Side-chain swaps in a minibinder against a DGQHR domain

A site built mostly from β-strands poses a double chemical problem. Its exposed backbone offers hydrogen bonds that demand precise alignment, while its side chains place greasy and charged groups close together. The target here was a DGQHR domain with such a site, and the binder was an 84-residue miniprotein. All structures were modelled, and every effect on binding was a computational judgment of the predicted interface, not a measurement.

Target sequence: MKFAAIKAQMGIWKYYVTTLTFEDISNCVSPIPKEISNSDSYTNLLQRSITDNVENIKEYILKQPERFFNSIVLAIYNGNPKWYELDINVEEYSTYSVGVFEITPGEEIIFPVYGQHRVEGIKKAIIENPDLANEKVPVILIGHQNTSEGKQRTRRLFSTLNRRSF

Starting binder: MELEMIDDKLVVRIGAKGYTVTIILEEKPNGKHDVTIDITDDDTGKVVNRKEKTVVLKDVGDQDEVTVDSFRFNVTVLAKDLAV

Predicted structure:
Amino acid sequence: MKFAAIKAQMGIWKYYVTTLTFEDISNCVSPIPKEISNSDSYTNLLQRSITDNVENIKEYILKQPERFFNSIVLAIYNGNPKWYELDINVEEYSTYSVGVFEITPGEEIIFPVYGQHRVEGIKKAIIENPDLANEKVPVILIGHQNTSEGKQRTRRLFSTLNRRSF
Amino acid sequence: MELEMIDDKLVVRIGAKGYTVTIILEEKPNGKHDVTIDITDDDTGKVVNRKEKTVVLKDVGDQDEVTVDSFRFNVTVLAKDLAV
């Protein structure tokens, strides 16, 4: 599976900006691992809210023609994900870092750091209406290191992105 | 700039001073890549310069990035390439 993306960096995070179809999300994205979500204190309260929010998001997708989502943030690890970059200079101005991101579905593990309820809502919505399968959602993709330090780094990002106040 | 996948090819279009630079990256079965660079005059719609090359994309080796294998090809379009 190949998709076009723009590579950028903020702080320590190298990231890839793209779009994925609802079908791609449904086939490729797994739930966030509990060790990343740091959800023990929120698990009981969030679990009931998650169920209601997922159903509301599904109904929004199925029924609202003015539907739109902000970008979801997906983490990827395992398998052999590859980035083929064109570093483009036109004349003496502007550098573009664009390329092809390549994965082998079923070999990589992809999970949402941000937008878990939207991922689950999308999955439910295309089951009820398969005609939605080709709709696209904005995606930010990051590399996840499945080490003790990498898990802590991704957990901190999850906490930052999912913080309600401010 | 326009960026899309068409038939497993990356297509990039960049406007520059009355020209359109179109860059196409295609992976070949042998793992090499074909790069096509077209320069089109926006007024006539004609391709005024074309370059084609088979490349091995340079492995950039990422000391800080251990999860995604990264490969790069540099494309430079100079003012002289636009003035055919």

In the starting model, the binder's seventh strand paired with the target's backbone from Pro81 to Glu91, while its first three strands covered a largely nonpolar face. Each mutant carried one or more swaps in the binder and was compared with the current lead, initially the starting design.

1. V12M+H33S ranked far worse. Binder Val12, in the second strand, had rested against target Ile88 and Val98, and His33, in the fourth, against target Tyr84. The mutant could not be placed on the target with confidence, so its contacts were unknown. A longer methionine might have crowded the interface, or a small serine left a gap, but neither swap was tested alone.

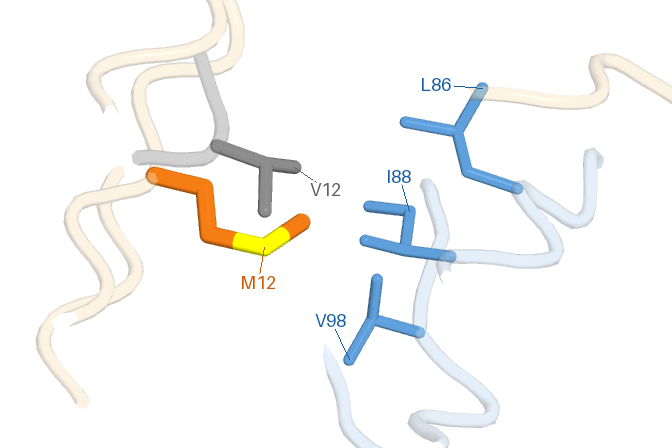
V12M near target Leu86, Ile88 and Val98, with the old side chain gray, the new one orange and target residues blue, as in all close-ups. Here and below, any dashes link polar atoms that lie close in one sampled model; a bond that most other predictions lack is treated as absent in the text.

2. L3I+D69V+V75Y lowered predicted affinity. In the pairing strand, binder Asp69 had formed backbone hydrogen bonds with target Pro81 and Trp83, whereas Val69 bonded to Trp83 and Glu85, suggesting that the strand had slipped. Binder Tyr75 lost valine's backbone bond to target Asp87 and its packing against Ile88. In the first strand, Ile3 traded target Ala4 for Ile6. The altered pairing was a plausible cause.

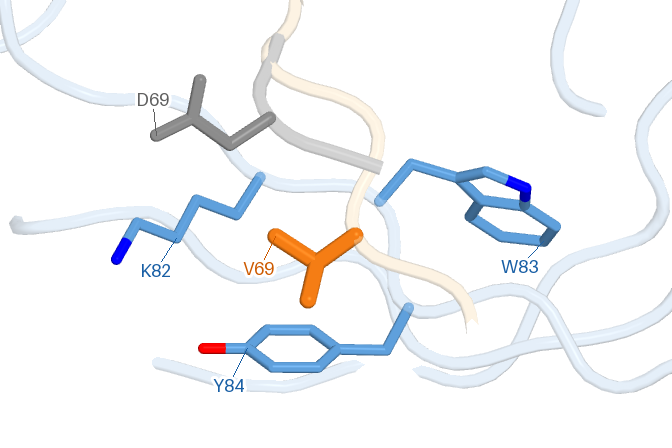
D69V near target Lys82, Trp83 and Tyr84, with the old binder laid onto the new pose.

3. V68K+D69K ranked better and became the current lead. Binder Lys68, just before the pairing strand, gave up valine's packing against target Pro81, Lys82 and Phe101, but touched Asn80 and took over the backbone bond to Pro81. Lys69 kept the bond to target Trp83. Nearby, binder Val66 gained contacts with target Tyr16, Phe101 and Ile142. Neither lysine formed a salt bridge, so the benefit may have come from a better-seated loop.

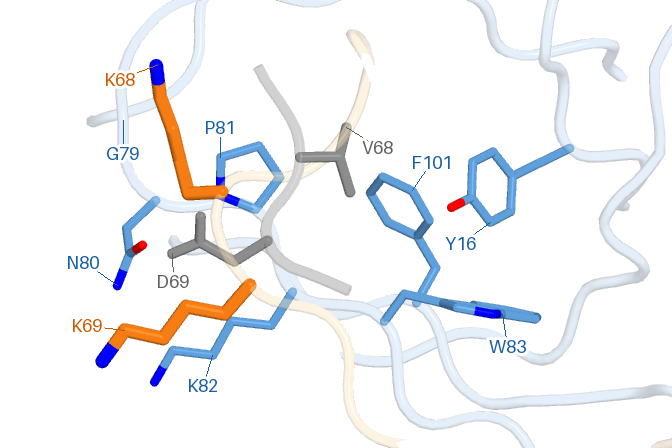
V68K+D69K among target Tyr16, Asn80, Pro81, Lys82, Trp83 and Phe101.

4. A16P+D64N+V77L brought a large predicted loss. Binder Pro16, in the second strand, lost alanine's contact with target Tyr93. In the loop, Asp64 had formed a salt bridge with target Lys7 and a hydrogen bond with Tyr16; neutral Asn64 bonded to Arg153 instead. Leu77 kept its strand pairing but no longer reached target Val90. Any of these could have mattered, as could proline's inability to donate a backbone hydrogen bond.

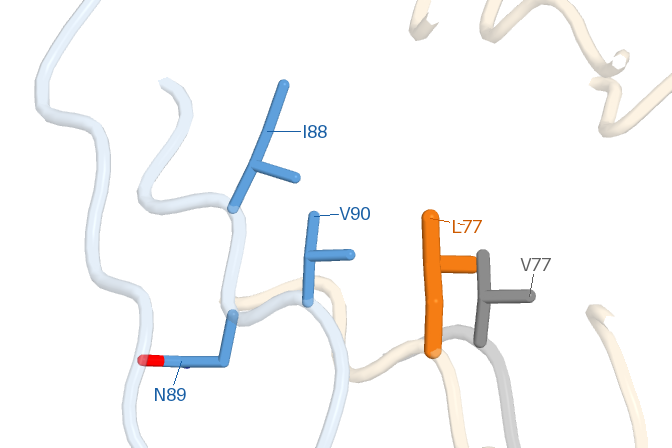
V77L near target Ile88, Asn89 and Val90.

5. F71L increased predicted affinity and was carried forward. Like phenylalanine, binder Leu71 lay against target Tyr84 and made backbone bonds to Trp83 and Glu85, so an aromatic ring was unnecessary for these contacts. Neighboring binder Arg72 gained packing against target Glu85, but so small a difference did not clearly explain the result.

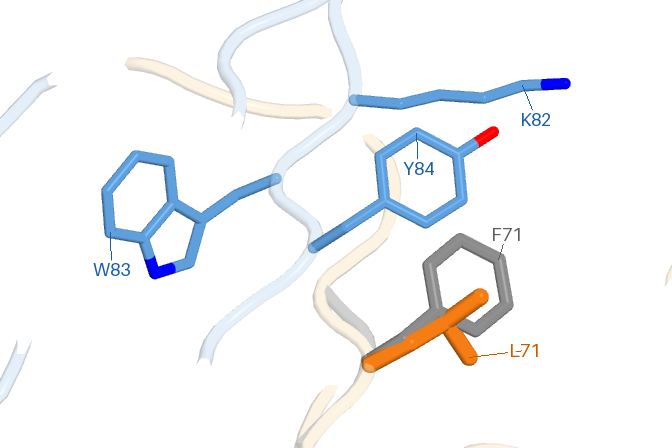
F71L near target Lys82, Trp83 and Tyr84.

6. K17P+V75D was disfavored by the calculation. Binder Pro17, in a loop, still touched target Tyr93. Asp75 preserved the backbone bonds to target Asp87 and Asn89 but lost contact with Ile88, as did binder Val12 and Ile14. A carboxylate is costly to bury among hydrocarbons and probably disturbed this cluster, although the proline may have contributed.

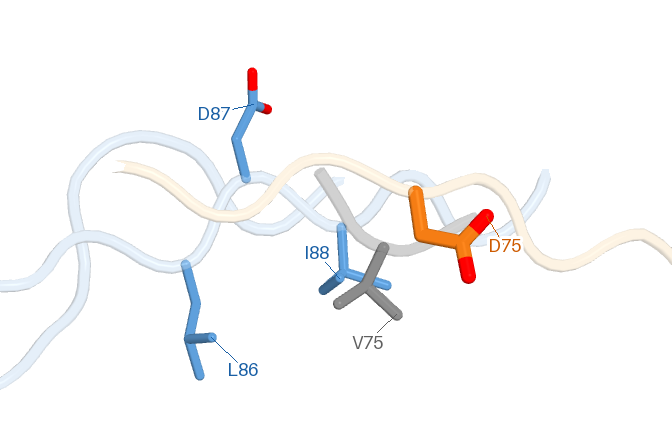
V75D near target Leu86, Asp87 and Ile88.

7. A79K ranked about the same, and the current lead stayed. Binder Lys79, in the loop beyond the pairing strand, retained the backbone hydrogen bond to target Glu91 and added packing and a salt bridge with Glu92. Charge pairs at an interface's edge often earn little because water already solvates both partners, which may have applied here.

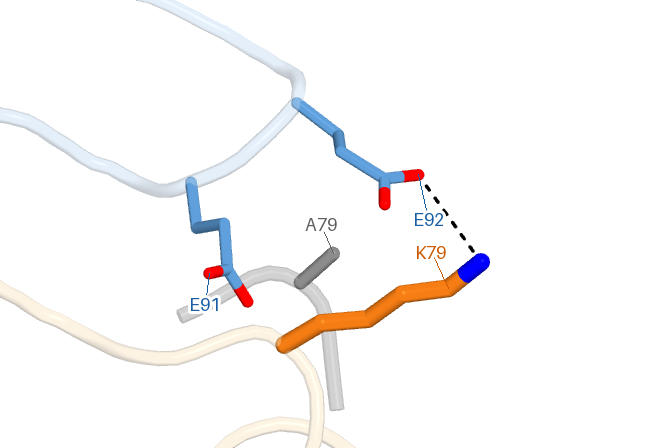
A79K beside target Glu91 and Glu92.

8. L25I caused a steep fall in predicted affinity. Binder Leu25, in the third strand, had packed against target Leu86, whereas isoleucine held no consistent contact. Farther away, binder Met1, Leu3 and Met5 lost target Tyr96, Val98 and Phe3, respectively. Isoleucine has leucine's atoms but branches closer to the backbone, and this change of shape apparently unsettled the wider sheet.

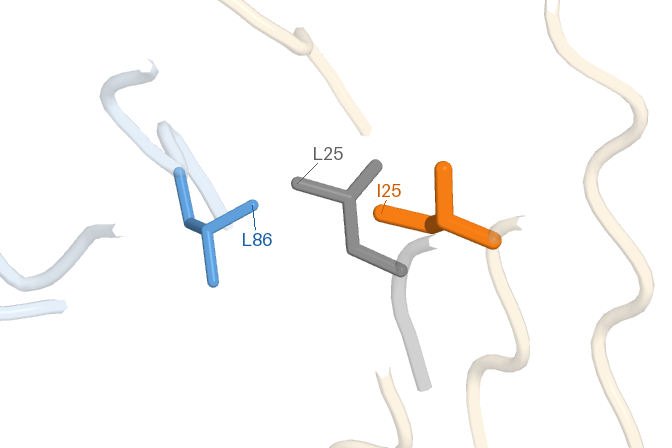
L25I beside target Leu86.

9. R72H+V77I+A79V ranked much lower. In the pairing strand, binder Arg72 had formed salt bridges with target Glu85 and Asp87. Shorter, mostly neutral histidine kept only packing and a hydrogen bond with Glu85. Binder Ile77 preserved valine's contacts, while Val79 touched target Glu91 but lost the backbone bond to it. Binder Val75 also left target Ile88. Weaker charge pairing and a loosened strand end were both possible causes.

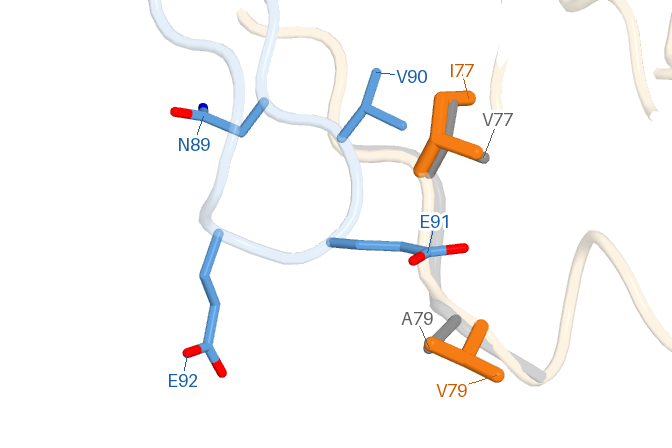
V77I+A79V near target Asn89, Val90, Glu91 and Glu92.

10. V77I alone left predicted affinity essentially unchanged and was not kept. Binder Ile77 maintained the backbone bonds to target Asn89 and Glu91 and the packing against Val90. This pointed to R72H, A79V or the combination as the source of the previous loss. Binder Arg72 lost its salt bridge to target Asp87 here, so that bridge alone seemed dispensable.

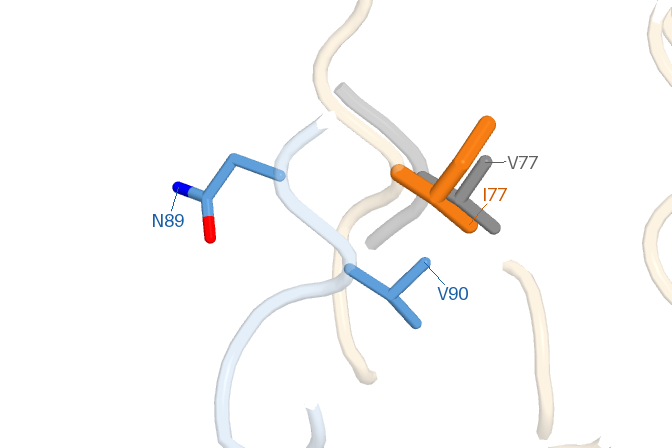
V77I beside target Asn89 and Val90.

11. T67A+L71Y+F73L gave a predicted gain and became the current lead. In the loop, binder Thr67 had touched target Tyr16, Pro81, Lys82, Trp83 and Phe101; alanine retained only Phe101. Binder Tyr71 and Leu73 kept their backbone bonds and their respective packing against target Tyr84 and Leu86. Binder Val66 gained target Leu141, and Lys69 added a backbone bond to Pro81. The smaller alanine may have let the loop settle, but no single swap could be credited.

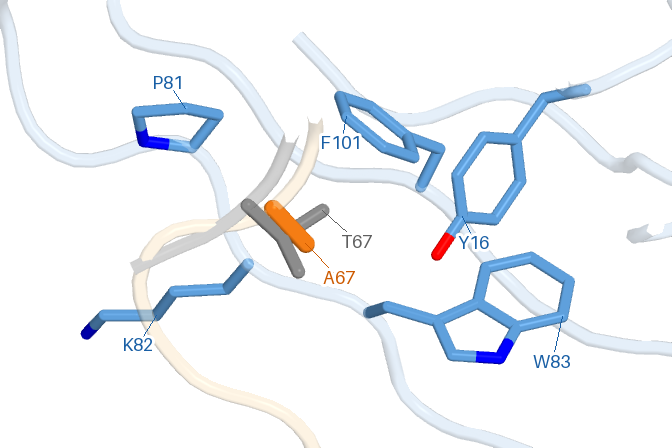
T67A among target Tyr16, Pro81, Lys82, Trp83 and Phe101.

12. V75S ranked lower. Binder Ser75 kept both backbone bonds, to target Asp87 and Asn89, but lost the packing against Ile88, which binder Val12 also ceased to touch. As a lone swap, this suggested that strand pairing was not enough: a small polar group could not replace valine's nonpolar surface.

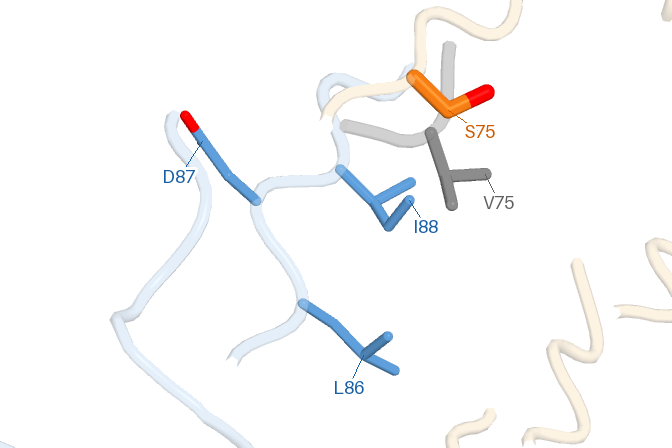
V75S near target Leu86, Asp87 and Ile88.

13. V77I, now made in the newer lead, again ranked about level and was not adopted. Binder Ile77 reproduced valine's contacts with target Asn89, Val90 and Glu91. Both side chains branch next to the backbone and suit strands, and the extra carbon apparently found nothing useful to cover.

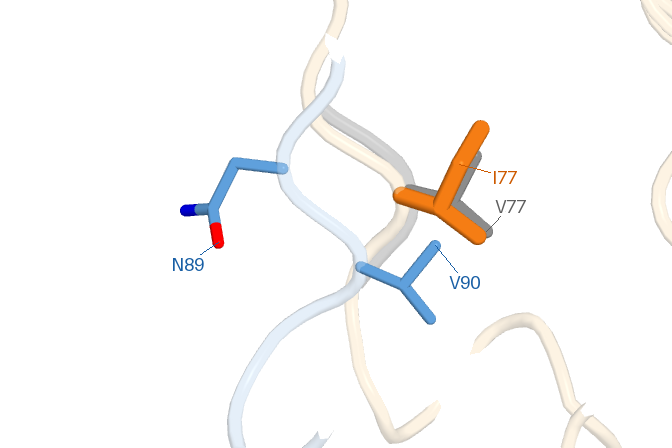
V77I in the newer lead, beside target Asn89 and Val90.

14. L10V decreased predicted affinity. From the second strand, binder Leu10 had reached target Ala4, Leu86, Gly99 and Val100, while valine touched only Val100. Binder Leu3 gained target Leu86 but lost Val98, and both Met1 and Ile14 lost target Tyr96. The shorter side chain probably left a hollow that rearrangement could not fill.

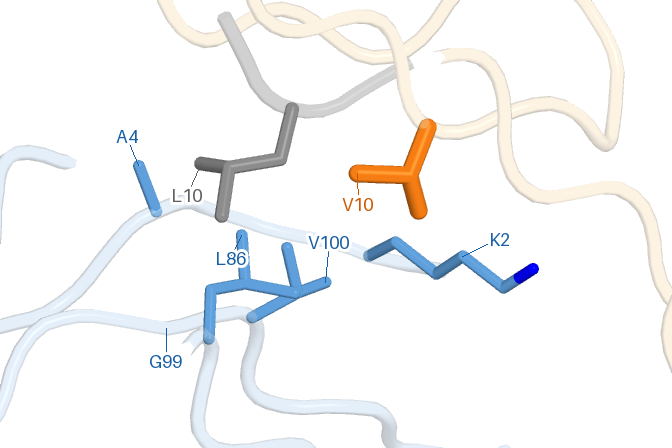
L10V among target Lys2, Ala4, Leu86, Gly99 and Val100.

15. V75Y ranked worse. Binder Tyr75 retained its backbone bonds to target Asp87 and Asn89 but, despite its size, did not pack against Ile88. Binder Ala16 and Lys17 also lost target Tyr93. Tyrosine, serine and aspartate had all given up the Ile88 contact, suggesting that this position needed compactness as well as nonpolar character.

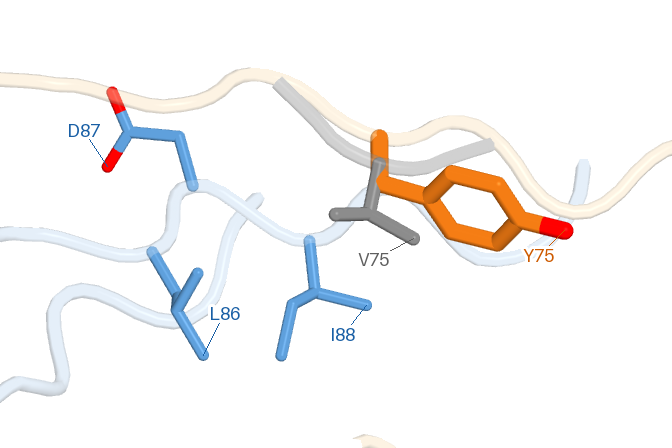
V75Y near target Leu86, Asp87 and Ile88.

The best design overall was mutant 11, which carried T67A+V68K+D69K+F71Y+F73L relative to the start. It ranked far better than the starting binder, and its predicted interface was confident.

Final binder: MELEMIDDKLVVRIGAKGYTVTIILEEKPNGKHDVTIDITDDDTGKVVNRKEKTVVLKDVGDQDEVAKKSYRLNVTVLAKDLAV

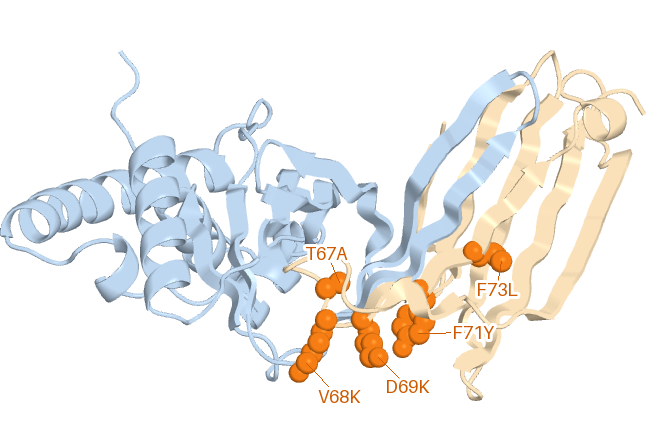
The final complex, with the target pale blue, the binder pale orange and side chains that differ from the start as orange spheres.

For this target, the predictions favored an aligned strand, with binder Lys69, Tyr71, Leu73, Val75 and Val77 pairing along target Pro81 to Glu91, backed by closely fitted nonpolar side chains. The clearest preferences were for binder Leu10 and Leu25 against target Leu86 and compact Val75 against Ile88. Binder position 71 accepted leucine or an aromatic ring against target Tyr84, and position 77 accepted valine or isoleucine against Val90.

Less directly, the calculations supported keeping binder Arg72 near target Glu85 and Asp87, Asp64 near target Lys7, and the Ala67, Lys68 and Lys69 combination, with Val66 against target Tyr16, Phe101 and Leu141. They argued against shortening binder Leu10, moving the branch of Leu25, or putting polar or bulky groups at position 75, and an added salt bridge at the rim brought no predicted benefit.